Binder design notes: a minibinder for a RES domain-containing protein

The target is a RES domain-containing protein from the Terrabacteria group; the sequence used may be one domain of it.

Target sequence: MRRVEDRDAKQAVAAASSHRFHGTVWRVHWKDVAPTDWRLSLRTTGRYHRGLDLFPADQAFLALYTSLAPEIAIWEMVRQSTARNLAYLQNNVLTELEVSLERMLDLSHPAAIGLADSDLIGDDLQLCEKLAAVARDRGHEGLPVPSAALPGLNLVFMPRDHTADVQFRVVRSRDLPLDTITREHPDDARRQDR

Starting minibinder sequence: MKKFRIPVYDDDGKLLARFTAILGDGLELSYEPVDKDSFNPDSPLYYKAENAVLDAVVDFVLDEGDVDIDEIDITLKIKKR

Every structure and every verdict on binding below was computed from a modelled interface, and none was measured.

The first variant carried two substitutions on the binder's helix 1, E50R and D63E, and was compared with the starting design, the first current lead. The modelled interface deteriorated plainly, so the lead was kept. Glu50 had made no lasting contact with the target, while Asp63 had formed a salt bridge with the target's Arg39. The variant had no reliable predicted placement, so its new contacts cannot be read. Glu63 keeps the negative charge, so loss of charge there is not the explanation; the new positive charge at 50, on a helix that faces target arginines, may have hurt.

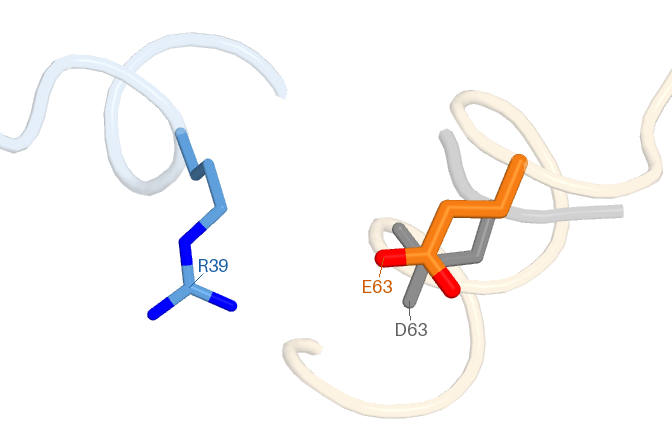
D63E on the binder, with the old side chain in gray, the new one in orange and the target's Arg39 in blue. The close-ups each come from a single predicted structure, whose polar contacts are dashed; the text counts only contacts that most of the models share.

Next came L54E with L62G, both on helix 1. The pair was computed to be strongly unfavorable, and the lead did not change. Binder Leu54 had only grazed the target's Arg43, but binder Leu62 had packed against the target's Arg39, Leu42, Leu62 and His162. Glycine has no side chain to fill that greasy contact, which probably contributed. The model gave no dependable placement, and the share due to Glu54 is unknown.

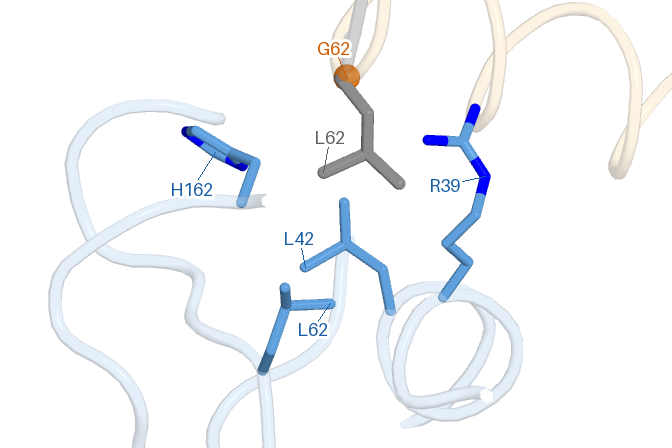
L62G laid onto the earlier design's pose, with the target's Arg39, Leu42, Leu62 and His162.

The following variant combined G26K, in a binder loop, with D55N on helix 1. It was expected to enhance affinity by a plain margin and became the current lead. Gly26 had only brushed the target's loop from Leu52 to Pro56; Lys26 packed on Asp53 and Leu54 there. Asp55 had held a salt bridge with the target's Arg43; Asn55 replaced it with a hydrogen bond to Arg43 and packed on Leu40. Binder Leu27 now packed on the target's Leu52 and binder Leu54 on Arg43, though Val61 lost its packing on Leu52. Lysine's positive charge suits a loop containing Asp53, a likely part of the gain, but the two substitutions were not separated.

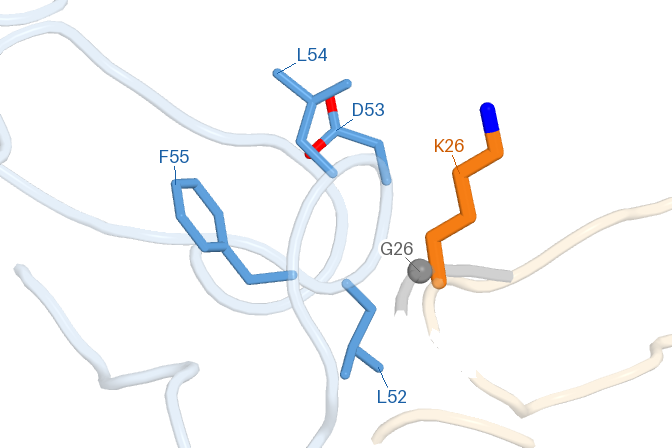
G26K in the binder loop, with the target's Leu52, Asp53, Leu54 and Phe55.

On this new lead, L27W in strand 3 was paired with D59A on helix 1. The modelled interface deteriorated severely, and the lead stood. Leu27 had packed on the target's Leu52 and shared a backbone-to-backbone hydrogen bond with it, while Asp59 had held a salt bridge with Arg39. Alanine has no charge with which to keep that salt bridge, a probable cost. Tryptophan is also much bulkier than leucine, but without a trustworthy placement its effect cannot be judged.

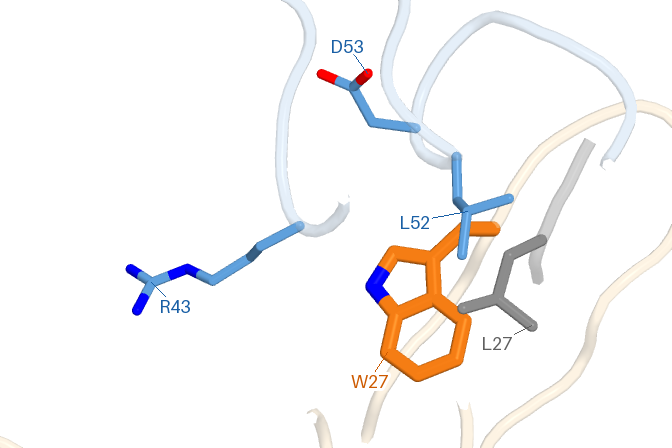
L27W on the binder, with the target's Arg43, Leu52 and Asp53.

L23I, in strand 2, was then tried together with a second test of D63E. This variant was expected to reduce affinity greatly and was dropped. Leu23 had touched the target's Leu52 only lightly, and Asp63 had kept its salt bridge with Arg39. Both replacements are chemically conservative, and the predicted placement was unreliable, so the contacts do not explain so large a loss.

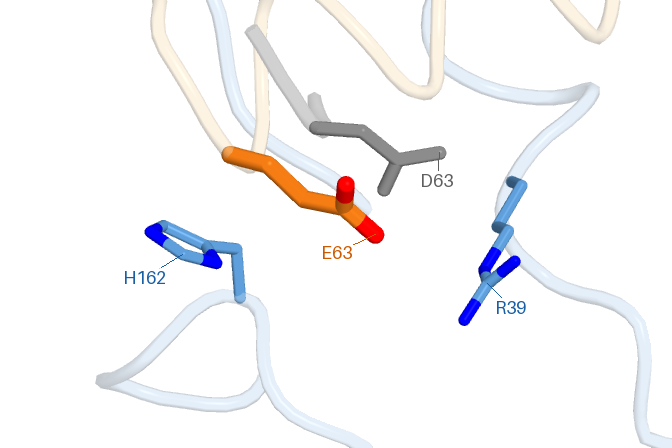
D63E on the binder, with the target's Arg39 and His162.

Another variant joined K26G to E64N, the latter on helix 1. It was computed to be far less favorable than the current lead, which was retained. Glu64 had no lasting target contact, nor did Asn64. Gly26 gave up the packing on the target's Asp53 and Leu54, leaving only light touches along that loop. Binder Leu23 and Val61 gained packing on the target's Leu52 while Leu27 lost its own. The lost reach and positive charge of Lys26 offer the likeliest reason, although E64N was not tested alone.

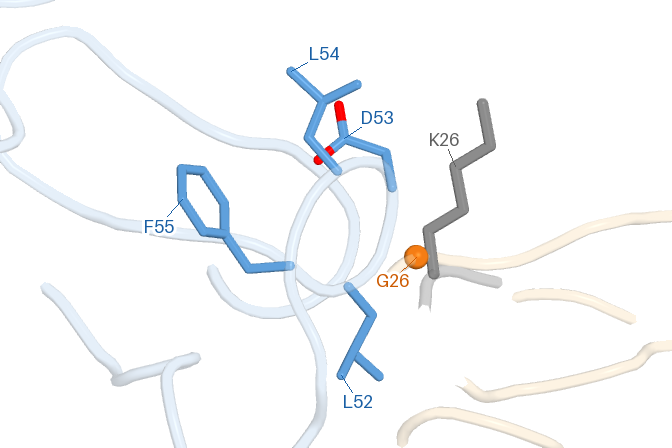
K26G in the binder loop, with the target's Leu52, Asp53, Leu54 and Phe55.

D25L, in the loop beside Lys26, was combined with V58M on helix 1. A large deterioration of the modelled interface followed, and the lead was unchanged. Asp25 had made slight contact with the target's Leu54, Phe55 and Pro56. Val58 had packed on Arg39, Leu42 and Arg43. Methionine is longer than valine and may fit that spot less well, but no confident placement was available to show it.

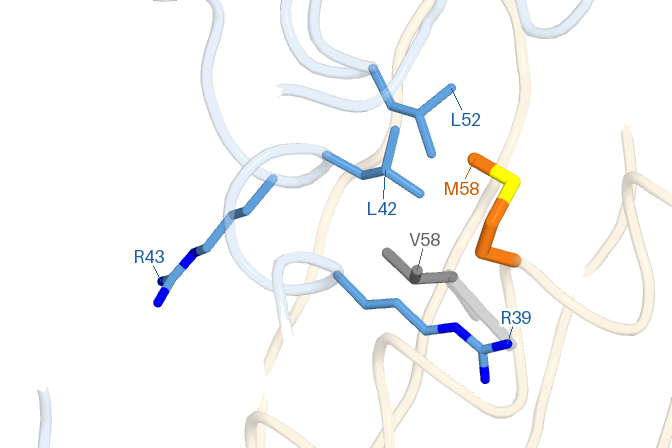
V58M on the binder, with the target's Arg39, Leu42, Arg43 and Leu52.

In the next variant, two neighbors on helix 1 changed together: L62P and D63N. The result was expected to reduce affinity severely, leaving the current lead in place. Binder Leu62 had packed on the target's Arg39, Leu42, Leu62 and His162, and Asp63 had bridged to Arg39. Proline tends to disrupt helices, which may have disturbed this whole face; Asn63 also lacks the charge for a salt bridge. The predicted pose was too uncertain to weigh the two.

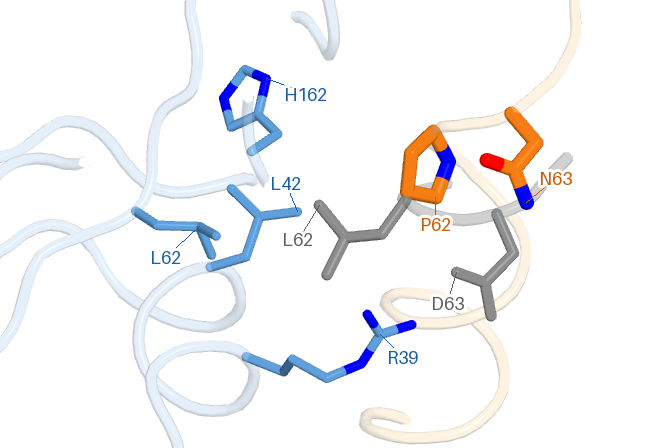
L62P and D63N laid onto the earlier design's pose, with the target's Arg39, Leu42, Leu62 and His162.

D25G in the loop and L54Y on helix 1 formed the next pair. Together they were computed to be highly unfavorable and were not kept. Asp25 had made only light contact with the target's Leu54, Phe55 and Pro56, while binder Leu54 had packed on Arg43. Tyrosine is larger and more polar than leucine and may not have suited that contact. With no solid placement for the variant, this remains a guess.

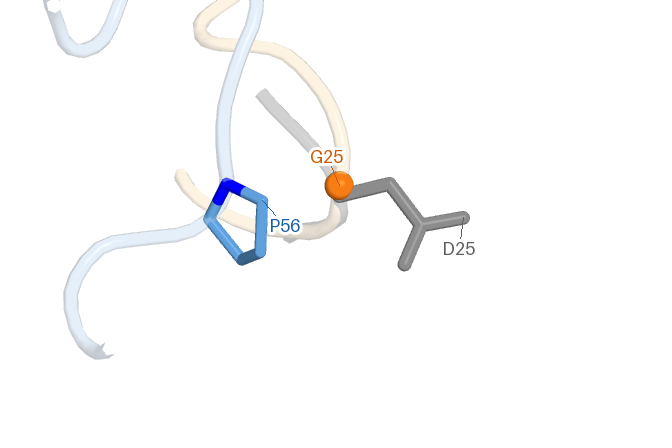
D25G laid onto the earlier design's pose, with the target's Pro56.

L27T in strand 3 was tested with L62H on helix 1. The modelled interface was much poorer, and the lead was not replaced. Here the binder settled in a different pose. Thr27 still packed on the target's Leu52 but no longer shared the backbone hydrogen bond. His62 left its greasy surroundings, instead hydrogen-bonding to the backbone of the target's Ala57 and Ala60 and packing on Asp58. The more polar histidine probably suited the original Leu62 site poorly, though either substitution could have contributed to the shift.

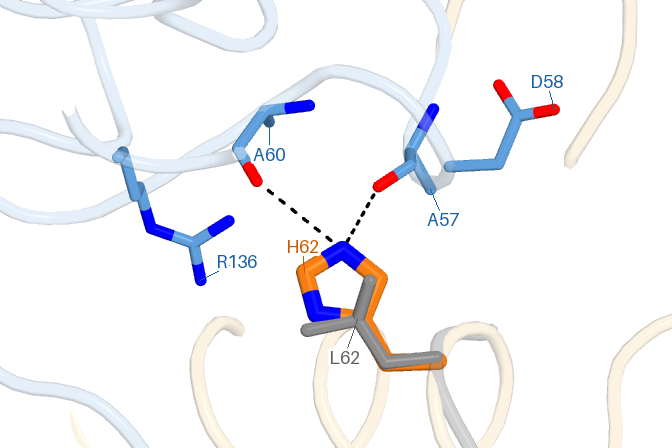
L62H, with the old binder laid onto the new pose and the target's Ala57, Asp58, Ala60 and Arg136.

K26G returned, this time alongside V58I. Affinity was expected to fall sharply, so the lead was carried on unchanged. Lys26 had packed on the target's Asp53 and Leu54, and Val58 on Arg39, Leu42 and Arg43. Isoleucine is as greasy as valine but slightly larger, so a tight fit at 58 is one possible reason. Removing Lys26 may equally account for the loss, and the variant's own contacts could not be resolved.

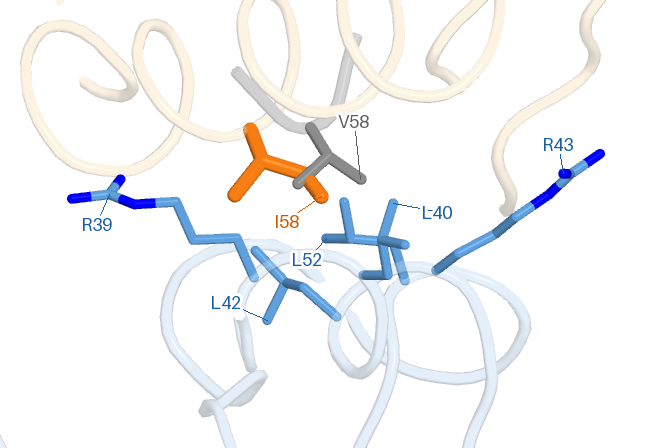
V58I on the binder, with the target's Arg39, Leu40, Leu42, Arg43 and Leu52.

Two more helix 1 positions were altered by N51K and V58A. The combination was computed to be very unfavorable, and the lead remained. Asn51 had hydrogen-bonded to the target's Arg43, whereas Lys51 brings a positive charge toward that positive residue, so repulsion is a likely cause. Ala58 is also smaller than valine and offers less surface to Arg39, Leu42 and Arg43. No trustworthy pose was predicted.

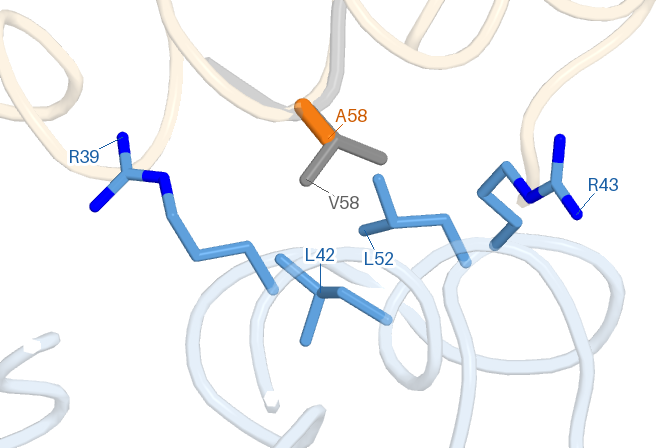
V58A laid onto the earlier design's pose, with the target's Arg39, Leu42, Arg43 and Leu52.

V34A, in a loop, accompanied V58E on helix 1. The modelled interface deteriorated by a wide margin, and the substitutions were discarded. Val34 had no lasting contact with the target. Glu58 carries a charge that could suit the nearby Arg39 and Arg43, but it would be poorly matched to greasy Leu42, which may be what counted. The placement was too doubtful to confirm any new contact.

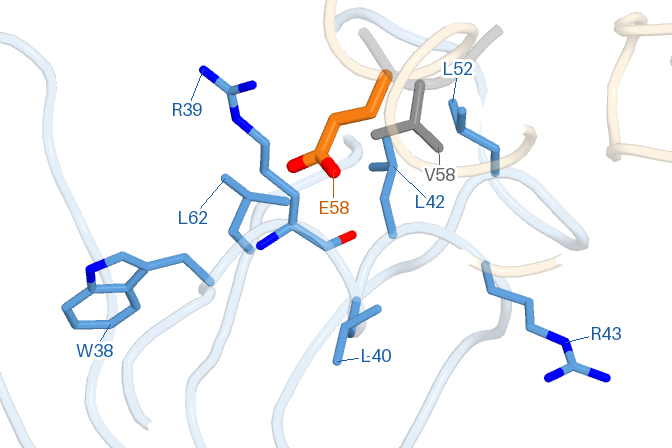
V58E on the binder, with the target's Trp38, Arg39, Leu40, Leu42, Arg43, Leu52 and Leu62.

L62Y was then paired with R81S at the binder's C-terminal end. This variant was expected to reduce affinity heavily, and the current lead held. Arg81 had made no steady contact with the target. Binder Leu62 had packed on the target's Arg39, Leu42, Leu62 and His162. Tyrosine is bulkier and carries a polar hydroxyl, either of which could upset that packing, but the model offered no firm pose.

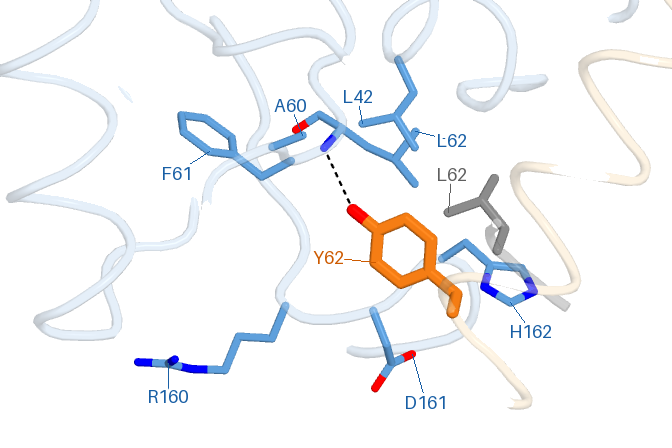
L62Y on the binder, with the target's Leu42, Ala60, Phe61, Leu62, Arg160, Asp161 and His162.

K26M in the loop and L62W on helix 1 came next. Again the modelled interface was far worse than the lead's, and neither substitution was adopted. Met26 keeps a long side chain but loses the positive charge that Lys26 had placed near the target's Asp53. Trp62 is greasy but much larger than the leucine it replaced. Size at 62 is a plausible problem, yet the uncertain pose leaves the two effects entangled.

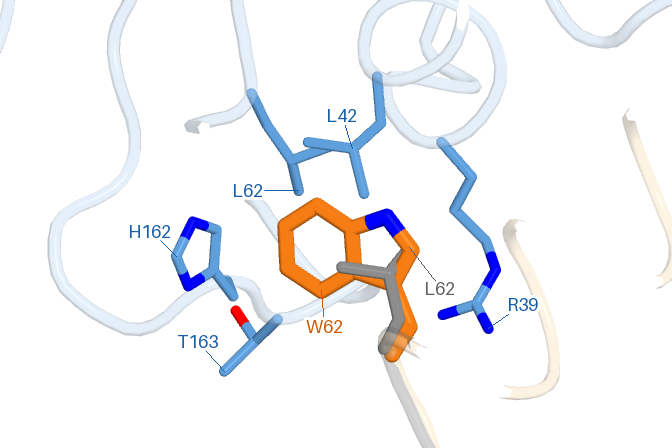
L62W laid onto the earlier design's pose, with the target's Arg39, Leu42, Leu62, His162 and Thr163.

F4L, in strand 1, was joined with N51D on helix 1. The pair was computed to be plainly favorable and became the new current lead. Neither Phe4 nor Leu4 had a steady contact with the target. At 51, the hydrogen bond from Asn51 to the target's Arg43 gave way to a salt bridge from Asp51, and Val61 gained packing on Ala57. Opposite charges at 51 and Arg43 are the likeliest source of the gain, though an indirect effect of F4L cannot be excluded.

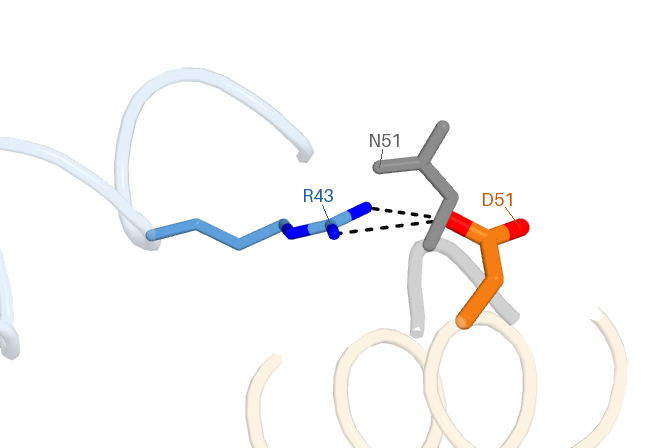
N51D on the binder, with the target's Arg43.

From that lead, N55S was tried with L62E, both on helix 1. Affinity was expected to drop greatly, and the lead was left alone. Asn55 had hydrogen-bonded to the target's Arg43, and binder Leu62 had kept its packing on Arg39, Leu42, Leu62 and His162. A charged glutamate is probably a poor substitute for leucine among the greasy parts of that site, even with Arg39 nearby. The pose was not dependable enough to show where either new side chain went.

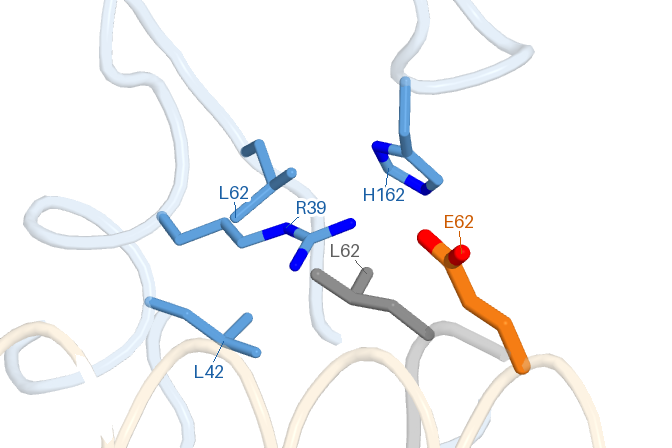
L62E on the binder, with the target's Arg39, Leu42, Leu62 and His162.

The last variant combined N55L and V57A on helix 1. It was computed to be far less favorable than the current lead, which therefore stayed. Leu55 cannot make the side-chain hydrogen bond that Asn55 had made to the target's Arg43, and it only skimmed Leu40. Ala57 lost a faint touch on Leu52. Around them, Asp51 lost its salt bridge with Arg43, and Leu54 and Val58 lost their packing on that same residue. Swapping a polar side chain for a greasy one beside Arg43 probably mattered, but V57A was not isolated.

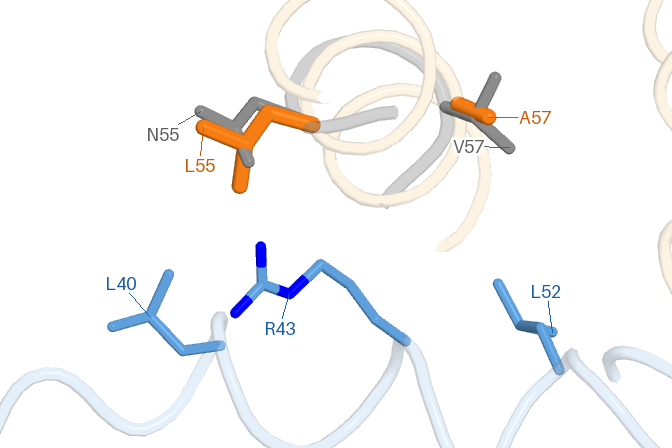
N55L and V57A on the binder, with the target's Leu40, Arg43 and Leu52.

The best design overall was therefore the one carrying G26K, D55N, F4L and N51D, predicted to be far better than the starting design.

Final minibinder sequence: MKKLRIPVYDDDGKLLARFTAILGDKLELSYEPVDKDSFNPDSPLYYKAEDAVLNAVVDFVLDEGDVDIDEIDITLKIKKR

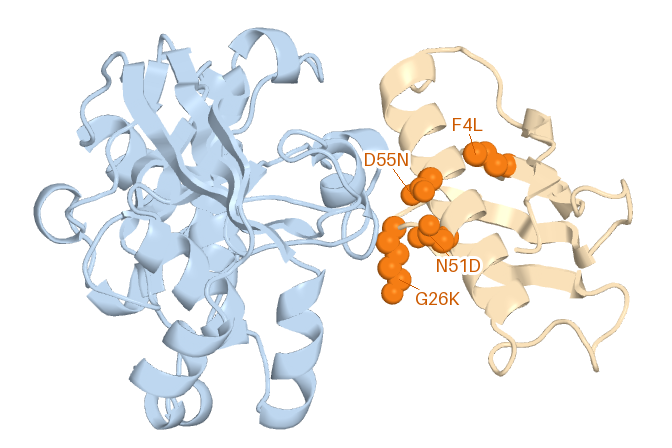
The whole final complex, with the target in pale blue, the binder in pale orange and the side chains that differ from the start as orange spheres.

The predictions favor a binder whose helix 1 offers negative charge to the target's two arginines and a greasy strip between them. Asp59 and Asp63 pair with Arg39, and Asp51 pairs with Arg43. Asn51 was workable, but a lysine there is best avoided. Position 55 needs a polar side chain that can reach Arg43: Asn served in the best design, while Ser and Leu came with large losses. At 63, even Glu accompanied losses, so matching charge alone may not be enough.

Leu62 is the main greasy contact, packing on the target's Arg39, Leu42, Leu62 and His162. Gly, Pro, His, Tyr, Trp and Glu all fared far worse there, each alongside another substitution. Val58 looks similarly exacting, since Ala, Ile, Met and Glu all came with heavy losses. Leu54 packs on Arg43, and neither Glu nor Tyr replaced it successfully. Val61, never varied, adds packing on Leu42, Leu52 and Ala57.

Against the target's loop, a long, positive side chain at 26 is favored near Asp53 and Leu54; Gly and Met both accompanied large losses. Leu27 supports the neighboring Leu52 through packing and a backbone hydrogen bond, and neither Trp nor Thr did well in its place. Because almost every substitution was tested in a pair, these are preferences to check one position at a time, not settled rules.